# A nanobody interface with a BrnT family toxin

The target is a BrnT family toxin from Pseudomonadota: MKITFDPHKNARNRQKQGIDLAEIEAVFYDPYAITIEDLDHDEERFVTIGQDHLGRVVIVAYHYRGNHELRVISARTAQRHERQHDEQEAHHARTR

The starting binder is a nanobody (VHH): DVQLVESGGGLVQPGGSLRLSCAYSGSNFIILGVDWYRQAPGKERELVAGIRRVFSTGADSTNYADSVKGRFTISRDSAKNTVYLQMNSLKPEDTAVYYCNAEVLRGIEEYDYWGQGTQVTVSS

Modelled complex:
Amino acid sequence: MKITFDPHKNARNRQKQGIDLAEIEAVFYDPYAITIEDLDHDEERFVTIGQDHLGRVVIVAYHYRGNHELRVISARTAQRHERQHDEQEAHHARTR
Amino acid sequence: DVQLVESGGGLVQPGGSLRLSCAYSGSNFIILGVDWYRQAPGKERELVAGIRRVFSTGADSTNYADSVKGRFTISRDSAKNTVYLQMNSLKPEDTAVYYCNAEVLRGIEEYDYWGQGTQVTVSS
Repeated sequence: MKITFDPHKNARNRQKQGIDLAEIEAVFYDPYAITIEDLDHDEERFVTIGQDHLGRVVIVAYHYRGNHELRVISARTAQRHERQHDEQEAHHARTR
Repeated sequence: DVQLVESGGGLVQPGGSLRLSCAYSGSNFIILGVDWYRQAPGKERELVAGIRRVFSTGADSTNYADSVKGRFTISRDSAKNTVYLQMNSLKPEDTAVYYCNAEVLRGIEEYDYWGQGTQVTVSS
């Protein structure tokens, strides 16, 4: 699966969210990630929440282009205290 | 759209038990966590218990107010789209309206949804 994004959107995402879209690939390989379809758009869009390579809980919006390309639209960290709690659990599990 | 419905409240004697349910329904959302709050007459609403998904393990994490630890247990049945609050060893001080609050991911935004509340009355 090839993961792509618009460089201009990535620049905005880094500026507003502090996340580089080139660095969230691990979210798509997180076995505990959850994906839902976002039906509020003309095109078929998806939202996945899961952990990135740093153990952050990240929310990623994307759509598919054919069978082999996943086009990332935006990404941000989950913003509630439960996200912080989840990140603490990840550190304990991984660092032991 | 997300809807939350509390049930299971009622009148119970001190030392008794009740199980509250928070059923959630709708489509195209992810439940990130559910909290139970309570509000007694003339008092501020207070957190009772919470349950949250832990993404590193796929399990749930729970937390409790000190006043209910050891007596109340929060749990989640994802197959039934319901969070429960098992309340044991009930005291008159537990009398309140109990509300569930869910943090929900819909699209890329996080929202809070509240139920309408269910009355719990502990009286001899």

The site combines a hydrophobic strand surface, including target I34, I36, I49, V57 and I59, with charged neighbours such as target D40, R76 and R80. The nanobody meets it with all three binding loops, CDR1, CDR2 and CDR3. Numbering is sequential along each chain, not by an antibody scheme.

All structures and binding outcomes here are predicted rather than measured. Each step makes two changes to the reference, the best binder so far, so neither change is tested alone.

## CDR3 and CDR2 across the strand surface

Step 1 combines T57M and E110I. Binder T57 grazes target Y32, while E110 contacts target I59 and A78, forms a salt bridge with R76 and hydrogen-bonds to the Q79 backbone. The variant is predicted to bind much more weakly and is dropped. No reliable pose emerges, but isoleucine can make neither of the glutamate's polar interactions, a plausible cost.

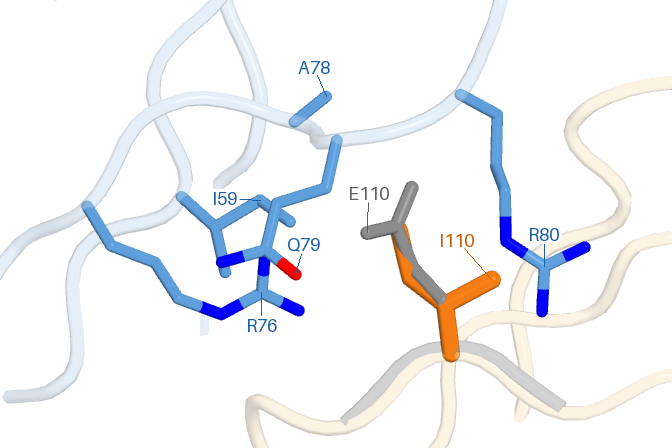
E110I overlaid on the earlier pose near target I59, R76 and Q79, with the old side chain gray, the new one orange and target residues blue. Only one of the repeated predictions is pictured each time, with dashes for its possible hydrogen bonds; only those that persist from model to model count as bonds in the text.

Step 2 makes I108M and D112L. Binder I108 has a backbone hydrogen bond to target R76, and D112 a salt bridge with target R80. This design is predicted to bind much more tightly and becomes the reference. In a shifted pose, M108 keeps the hydrogen bond and reaches target V47, I59 and A61, while L112 has no stable partner. The longer, flexible methionine probably fills hydrophobic space that isoleucine misses.

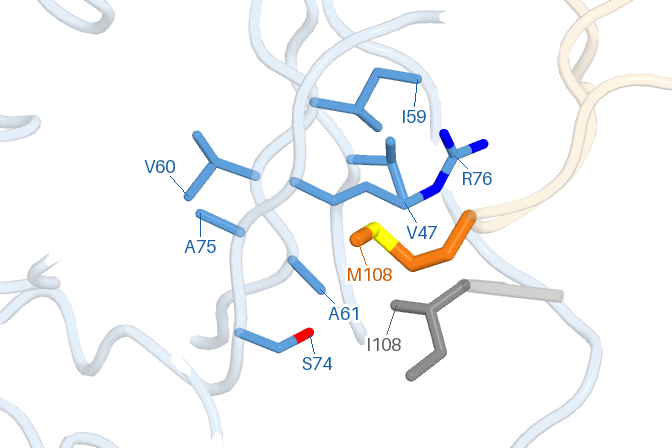
I108M beside target V47, I59, A61 and R76.

Step 3 introduces S56G and L105I. Binder S56 lightly touches target Y32 and Q51, and L105 rests on target I49 and I59. Predicted binding is weaker, so the reference stands. G56 remains peripheral and I105 keeps both partners, so the contacts do not explain the loss.

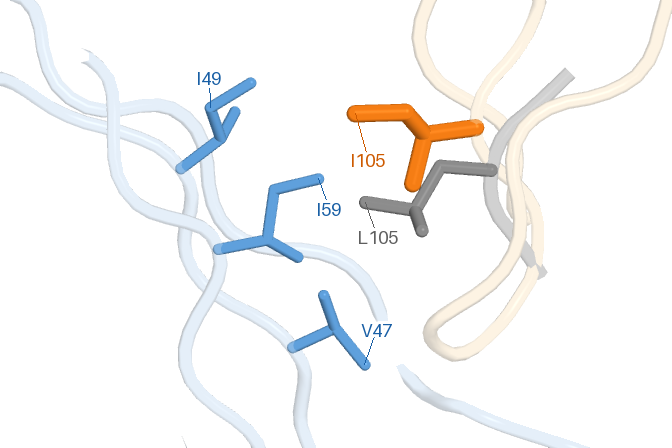
L105I with target V47, I49 and I59.

Step 4 pairs F55I with G58F. Binder F55 lies against target I34, I49 and V57, and G58 just reaches target Y32. The pair is predicted to bind much more weakly and is discarded. The pose moves, I55 lacks the contact with target I34, and F58 leans on target Y32. Reduced coverage of the hydrophobic strands may matter, as may the loss of glycine's backbone freedom.

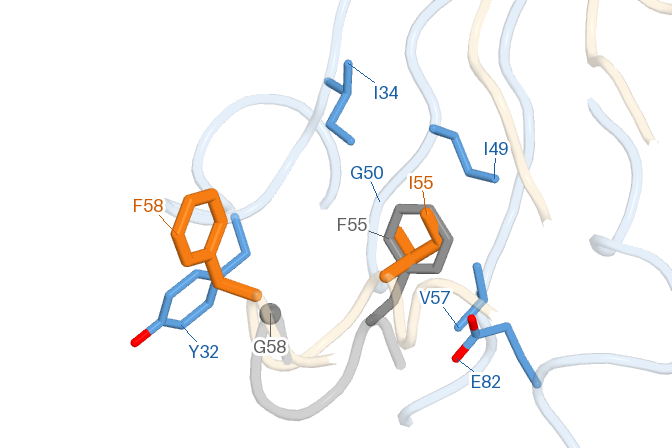
F55I and G58F near target Y32, I34, I49 and V57, with the old binder overlaid on the new pose.

## The charged border

Step 5 makes G107P and E109N. Binder G107 skims target I36, D38 and V47, and E109 skims target R76. The result is predicted to bind more weakly and is not kept. P107 meets target D38, and the shifted binder gains contacts with target R83 and H85. Proline may restrict the loop in a way these additions cannot offset.

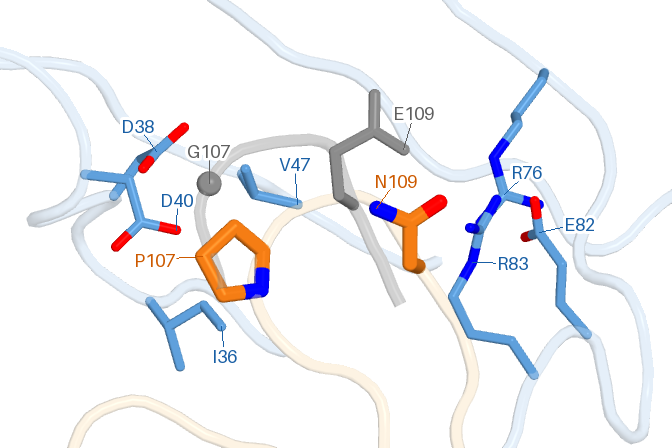
G107P and E109N near target D38, R76 and R83.

Step 6 combines R52E and G58T. Binder R52 sits near the similarly charged target R80 and R83, and G58 brushes target Y32. The variant is predicted to bind much more weakly, leaving the reference in place. In the altered pose, E52 forms salt bridges with both arginines and T58 contacts target Y32. The charge pairing looks favorable, so replacing the glycine may be the greater cost.

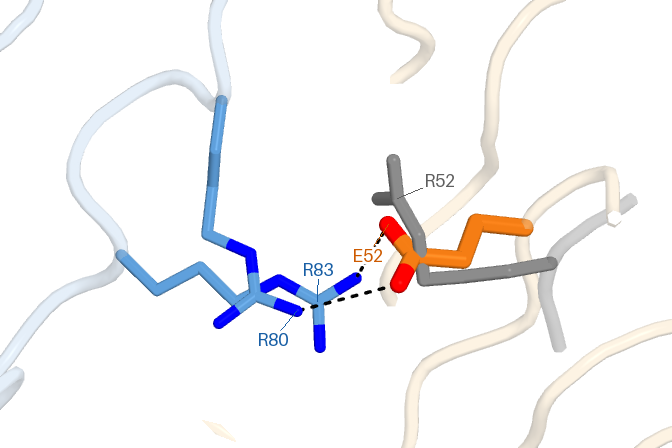
R52E with target R80 and R83.

Step 7 introduces R52L and E110L. Binder R52 faces the same arginines, while E110 pairs with target R76 and hydrogen-bonds to the Q79 backbone. Binding is predicted to be weaker, and both changes are dropped. The pose shifts, leaving L52 without a lasting contact and L110 with only glancing ones. Losing the glutamate's polar bonds probably outweighs any relief from charge repulsion.

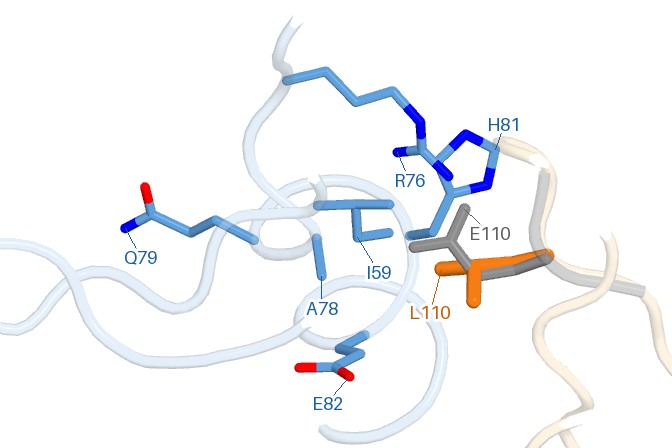
E110L among target I59, R76, A78 and Q79.

## CDR1, CDR2 and the hydrophobic centre

Step 8 makes I30Y and R52Q. Binder I30 rests on target I34 and I36, and R52 lies near target R80 and R83. The design is predicted to bind more tightly and becomes the reference. Y30 contacts target I34, and Q52 grazes target R80. As the pose adjusts, binder L105 gains target I36 and binder E109 pairs with target R76, although binder F55 leaves target I34. The aromatic ring may reseat the binder, and reduced repulsion may contribute.

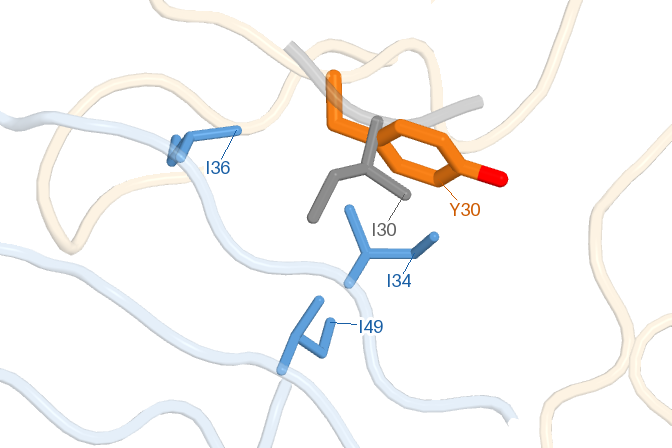
I30Y beside target I34, I36 and I49.

Step 9 pairs F55S with G58P. Binder F55 now covers target I49 and V57, and G58 is at the edge of target Y32. The variant is predicted to bind much more weakly and is set aside. In a shifted pose, S55 only skims target Q51 and V57, P58 meets target Y32, and binder R53 loses target I34. A small polar serine is probably a poor substitute for a ring on this nonpolar patch.

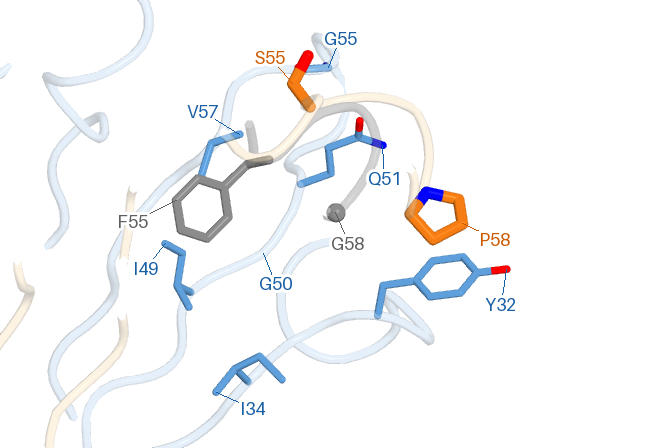
F55S and G58P near target Y32, I49, Q51 and V57.

Step 10 combines L32P and G58A. Binder L32 has faint contact with target I49 and R80, as G58 does with target Y32. Predicted binding is much weaker, and the reference stays. The variant cannot be placed with confidence. Both changes restrict the backbone, so distorted loops are a possible cause.

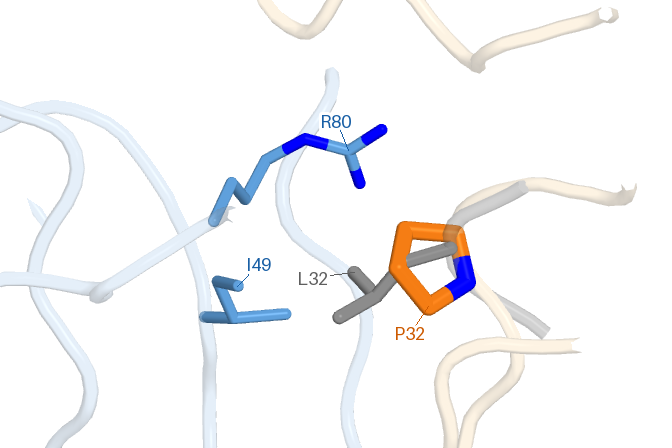
L32P overlaid on the earlier pose near target I49 and R80.

Step 11 introduces L105A and E110F. Binder L105 spans target I36, I49 and I59, while E110 holds target R76 and Q79. This version is predicted to bind more weakly and is discarded. After a pose shift, A105 scarcely reaches the strands, whereas F110 contacts target I49, I59, A78, Q79 and R80. The ring's broad contact apparently does not make up for the lost leucine packing and polar bonds.

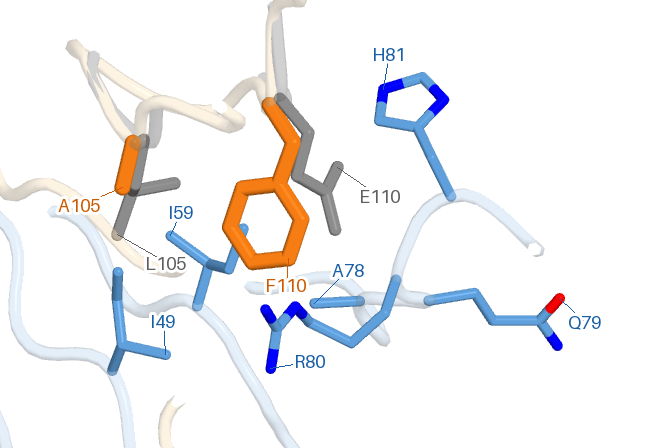
E110F and L105A near target I49, I59, A78 and Q79, with the old binder overlaid on the new pose.

Step 12 makes N28S and Q52R. Binder N28 lies against target L39, and Q52 lightly touches target R80. The design is predicted to bind more tightly and becomes the reference. The pose moves, S28 keeps target L39, and the restored R52 again puts a positive charge near target R80. These contacts do not explain the gain, but they suggest that removing the arginine is not the main benefit in step 8.

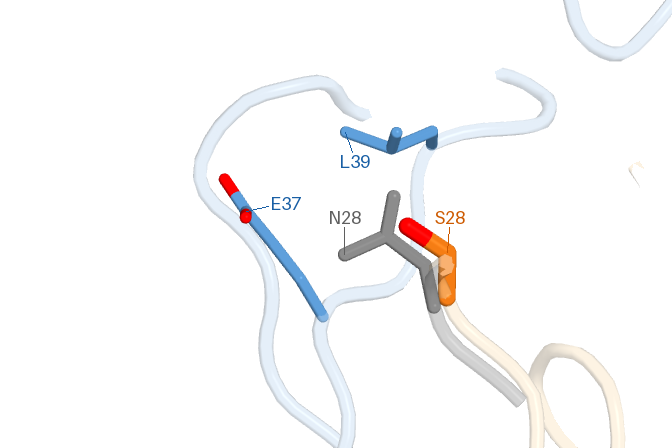
N28S near target E37 and L39, with the old binder overlaid on the new pose.

Step 13 pairs Y30L with S56I. Binder Y30 rests on target I34, and S56 brushes target Y32 and Q51. The pair is predicted to bind much more weakly and is dropped. L30 still touches target I34 and I56 meets target Q51, but in the shifted pose binder E110 loses its hydrogen bond to target Q79. Tyrosine may support a placement that leucine does not.

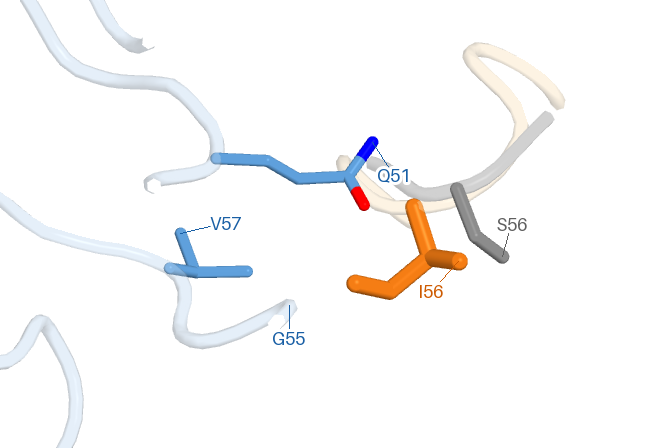
S56I beside target Q51, G55 and V57.

## The flanks of the hydrophobic surface

Step 14 combines E103I and G107L. Binder E103 lies against target R80, and G107 skims target I36, D38 and V47. Binding is predicted to be much weaker, so neither change is kept. I103 finds no steady partner, L107 contacts target D38, and binder S28 trades target L39 for the E37 backbone as the pose moves. Removing an acid beside arginine and adding bulk at a glycine could both contribute.

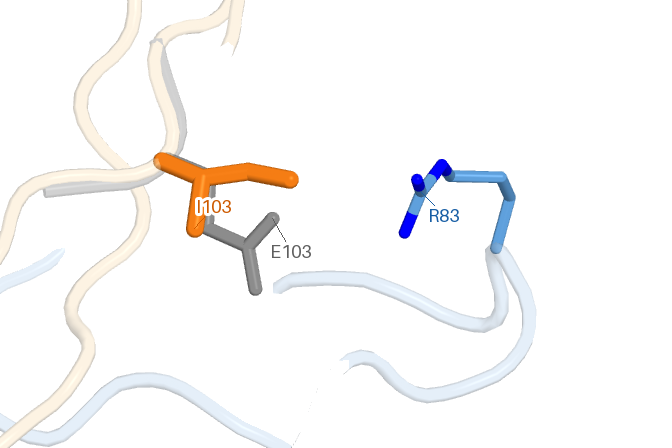
E103I with target R83, with the old binder overlaid on the new pose.

Step 15 introduces T57I and L112S. Binder T57 grazes target Y32, and L112 contacts target H81 in the current reference. The variant is predicted to bind about as tightly, and the reference is retained. The pose shifts, with I57 still barely reaching target Y32 and S112 only brushing target R80. Neither side chain appears to carry much of the interface.

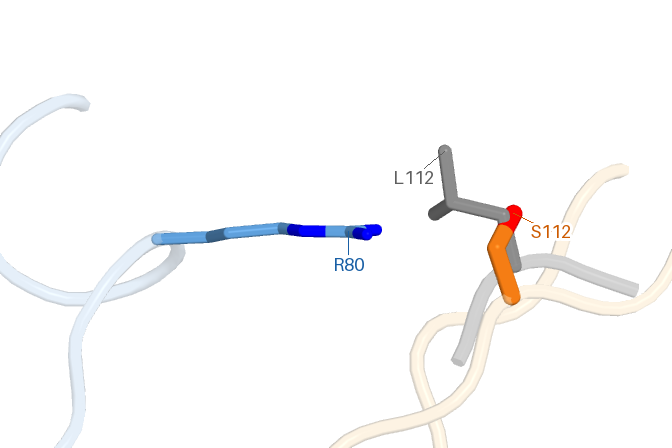
L112S near target R80, with the old binder overlaid on the new pose.

Step 16 makes Y30I and E109D. Binder Y30 contacts target I34, while E109 now only grazes target R76. The result is predicted to bind much more weakly and is discarded. I30 touches target I34 and I36, D109 stays marginal, and binder L105 loses target I36 in the shifted pose. This undoes a gain from step 8, consistent with tyrosine helping to position CDR3.

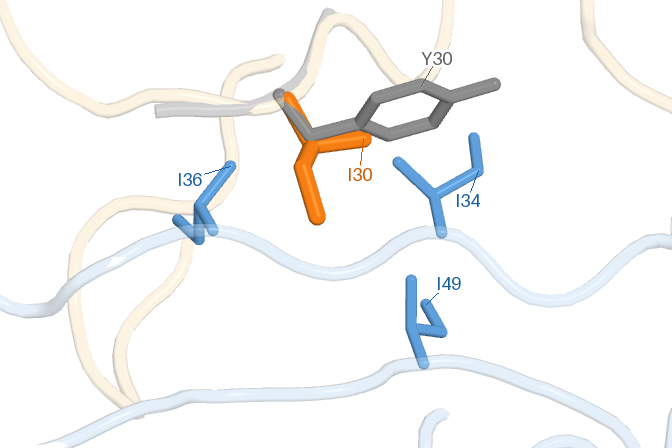
Y30I near target I34, I36 and I49, with the old binder overlaid on the new pose.

Step 17 pairs Y30L with G107R. Binder Y30 sits on target I34, and G107 lightly touches target I36, D38 and V47. Predicted binding is much weaker, and the reference holds. L30 keeps target I34 and R107 forms a salt bridge with target D40, but binder M108 loses target A75. The new charge pair seems unable to compensate for losing the tyrosine, the glycine or both.

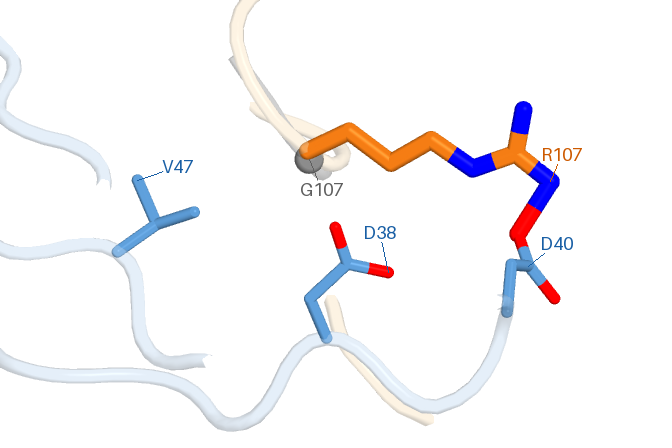
G107R beside target D38, D40 and V47.

Step 18 combines L32I and G58D. Binder L32 just reaches target I49, and G58 just reaches target Y32. The variant is predicted to bind more weakly and is set aside. The pose changes, binder I32 has no stable contact, and D58 rests on target Y32. Added contact there again accompanies a loss, suggesting that the loop benefits from glycine.

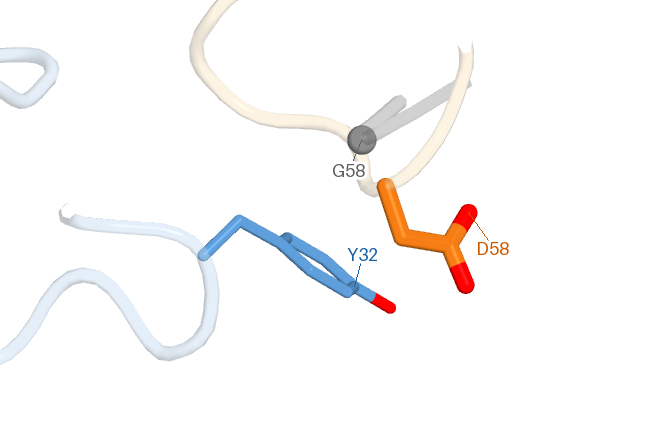
G58D beside target Y32.

Step 19 introduces G58I and E103H. Binder G58 brushes target Y32, and E103 contacts target R80. This design is predicted to bind more weakly and is not carried forward. In the shifted pose, I58 meets target Y32, H103 only skims target Q79 and R80, and binder R53 loses target I34. A displaced CDR2 and poorer charge matching are both plausible causes.

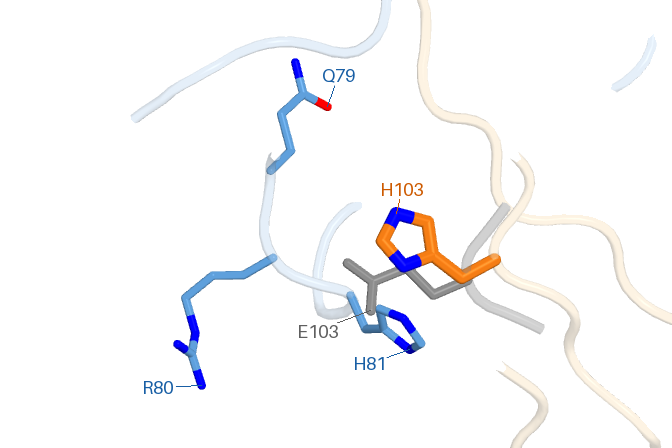
E103H near target Q79, R80 and H81.

## The interface as a whole

The best design overall comes from step 12. It carries N28S, I30Y, I108M and D112L, has a confidently modelled interface, and is predicted to bind much more tightly than the starting nanobody.

Its sequence is: DVQLVESGGGLVQPGGSLRLSCAYSGSSFYILGVDWYRQAPGKERELVAGIRRVFSTGADSTNYADSVKGRFTISRDSAKNTVYLQMNSLKPEDTAVYYCNAEVLRGMEEYLYWGQGTQVTVSS

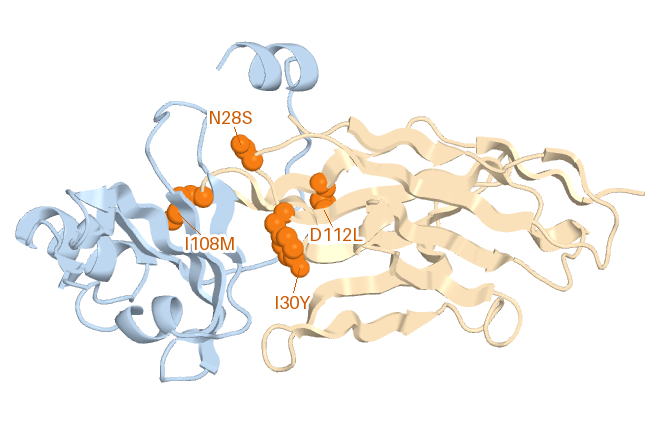
The whole final complex, with the target pale blue, the binder pale orange and side chains that differ from the start as orange spheres.

The predictions favor broad hydrophobic coverage of the target's strands. The binder supplies a long, flexible M108 against target V47, I59, A61 and A75, and a leucine at 105 across target I36, I49 and I59. Aromatic rings are favored at binder 30, over target I34, and at binder 55, over target I49 and V57.

Around this centre, the predictions favor matched polar groups: binder E110 with target R76 and the Q79 backbone, binder D35 and E103 beside target R80, binder R106 with target D40, and binder R53 with the backbone of target Y32. Binder positions 57 and 112 appear more tolerant.

Although paired changes leave individual effects uncertain, the predictions argue against giving up either aromatic ring, making binder 110 hydrophobic, or replacing binder G58 or G107. Every variant that replaces one of these glycines is predicted to bind more weakly, even when the new side chain adds packing or a salt bridge.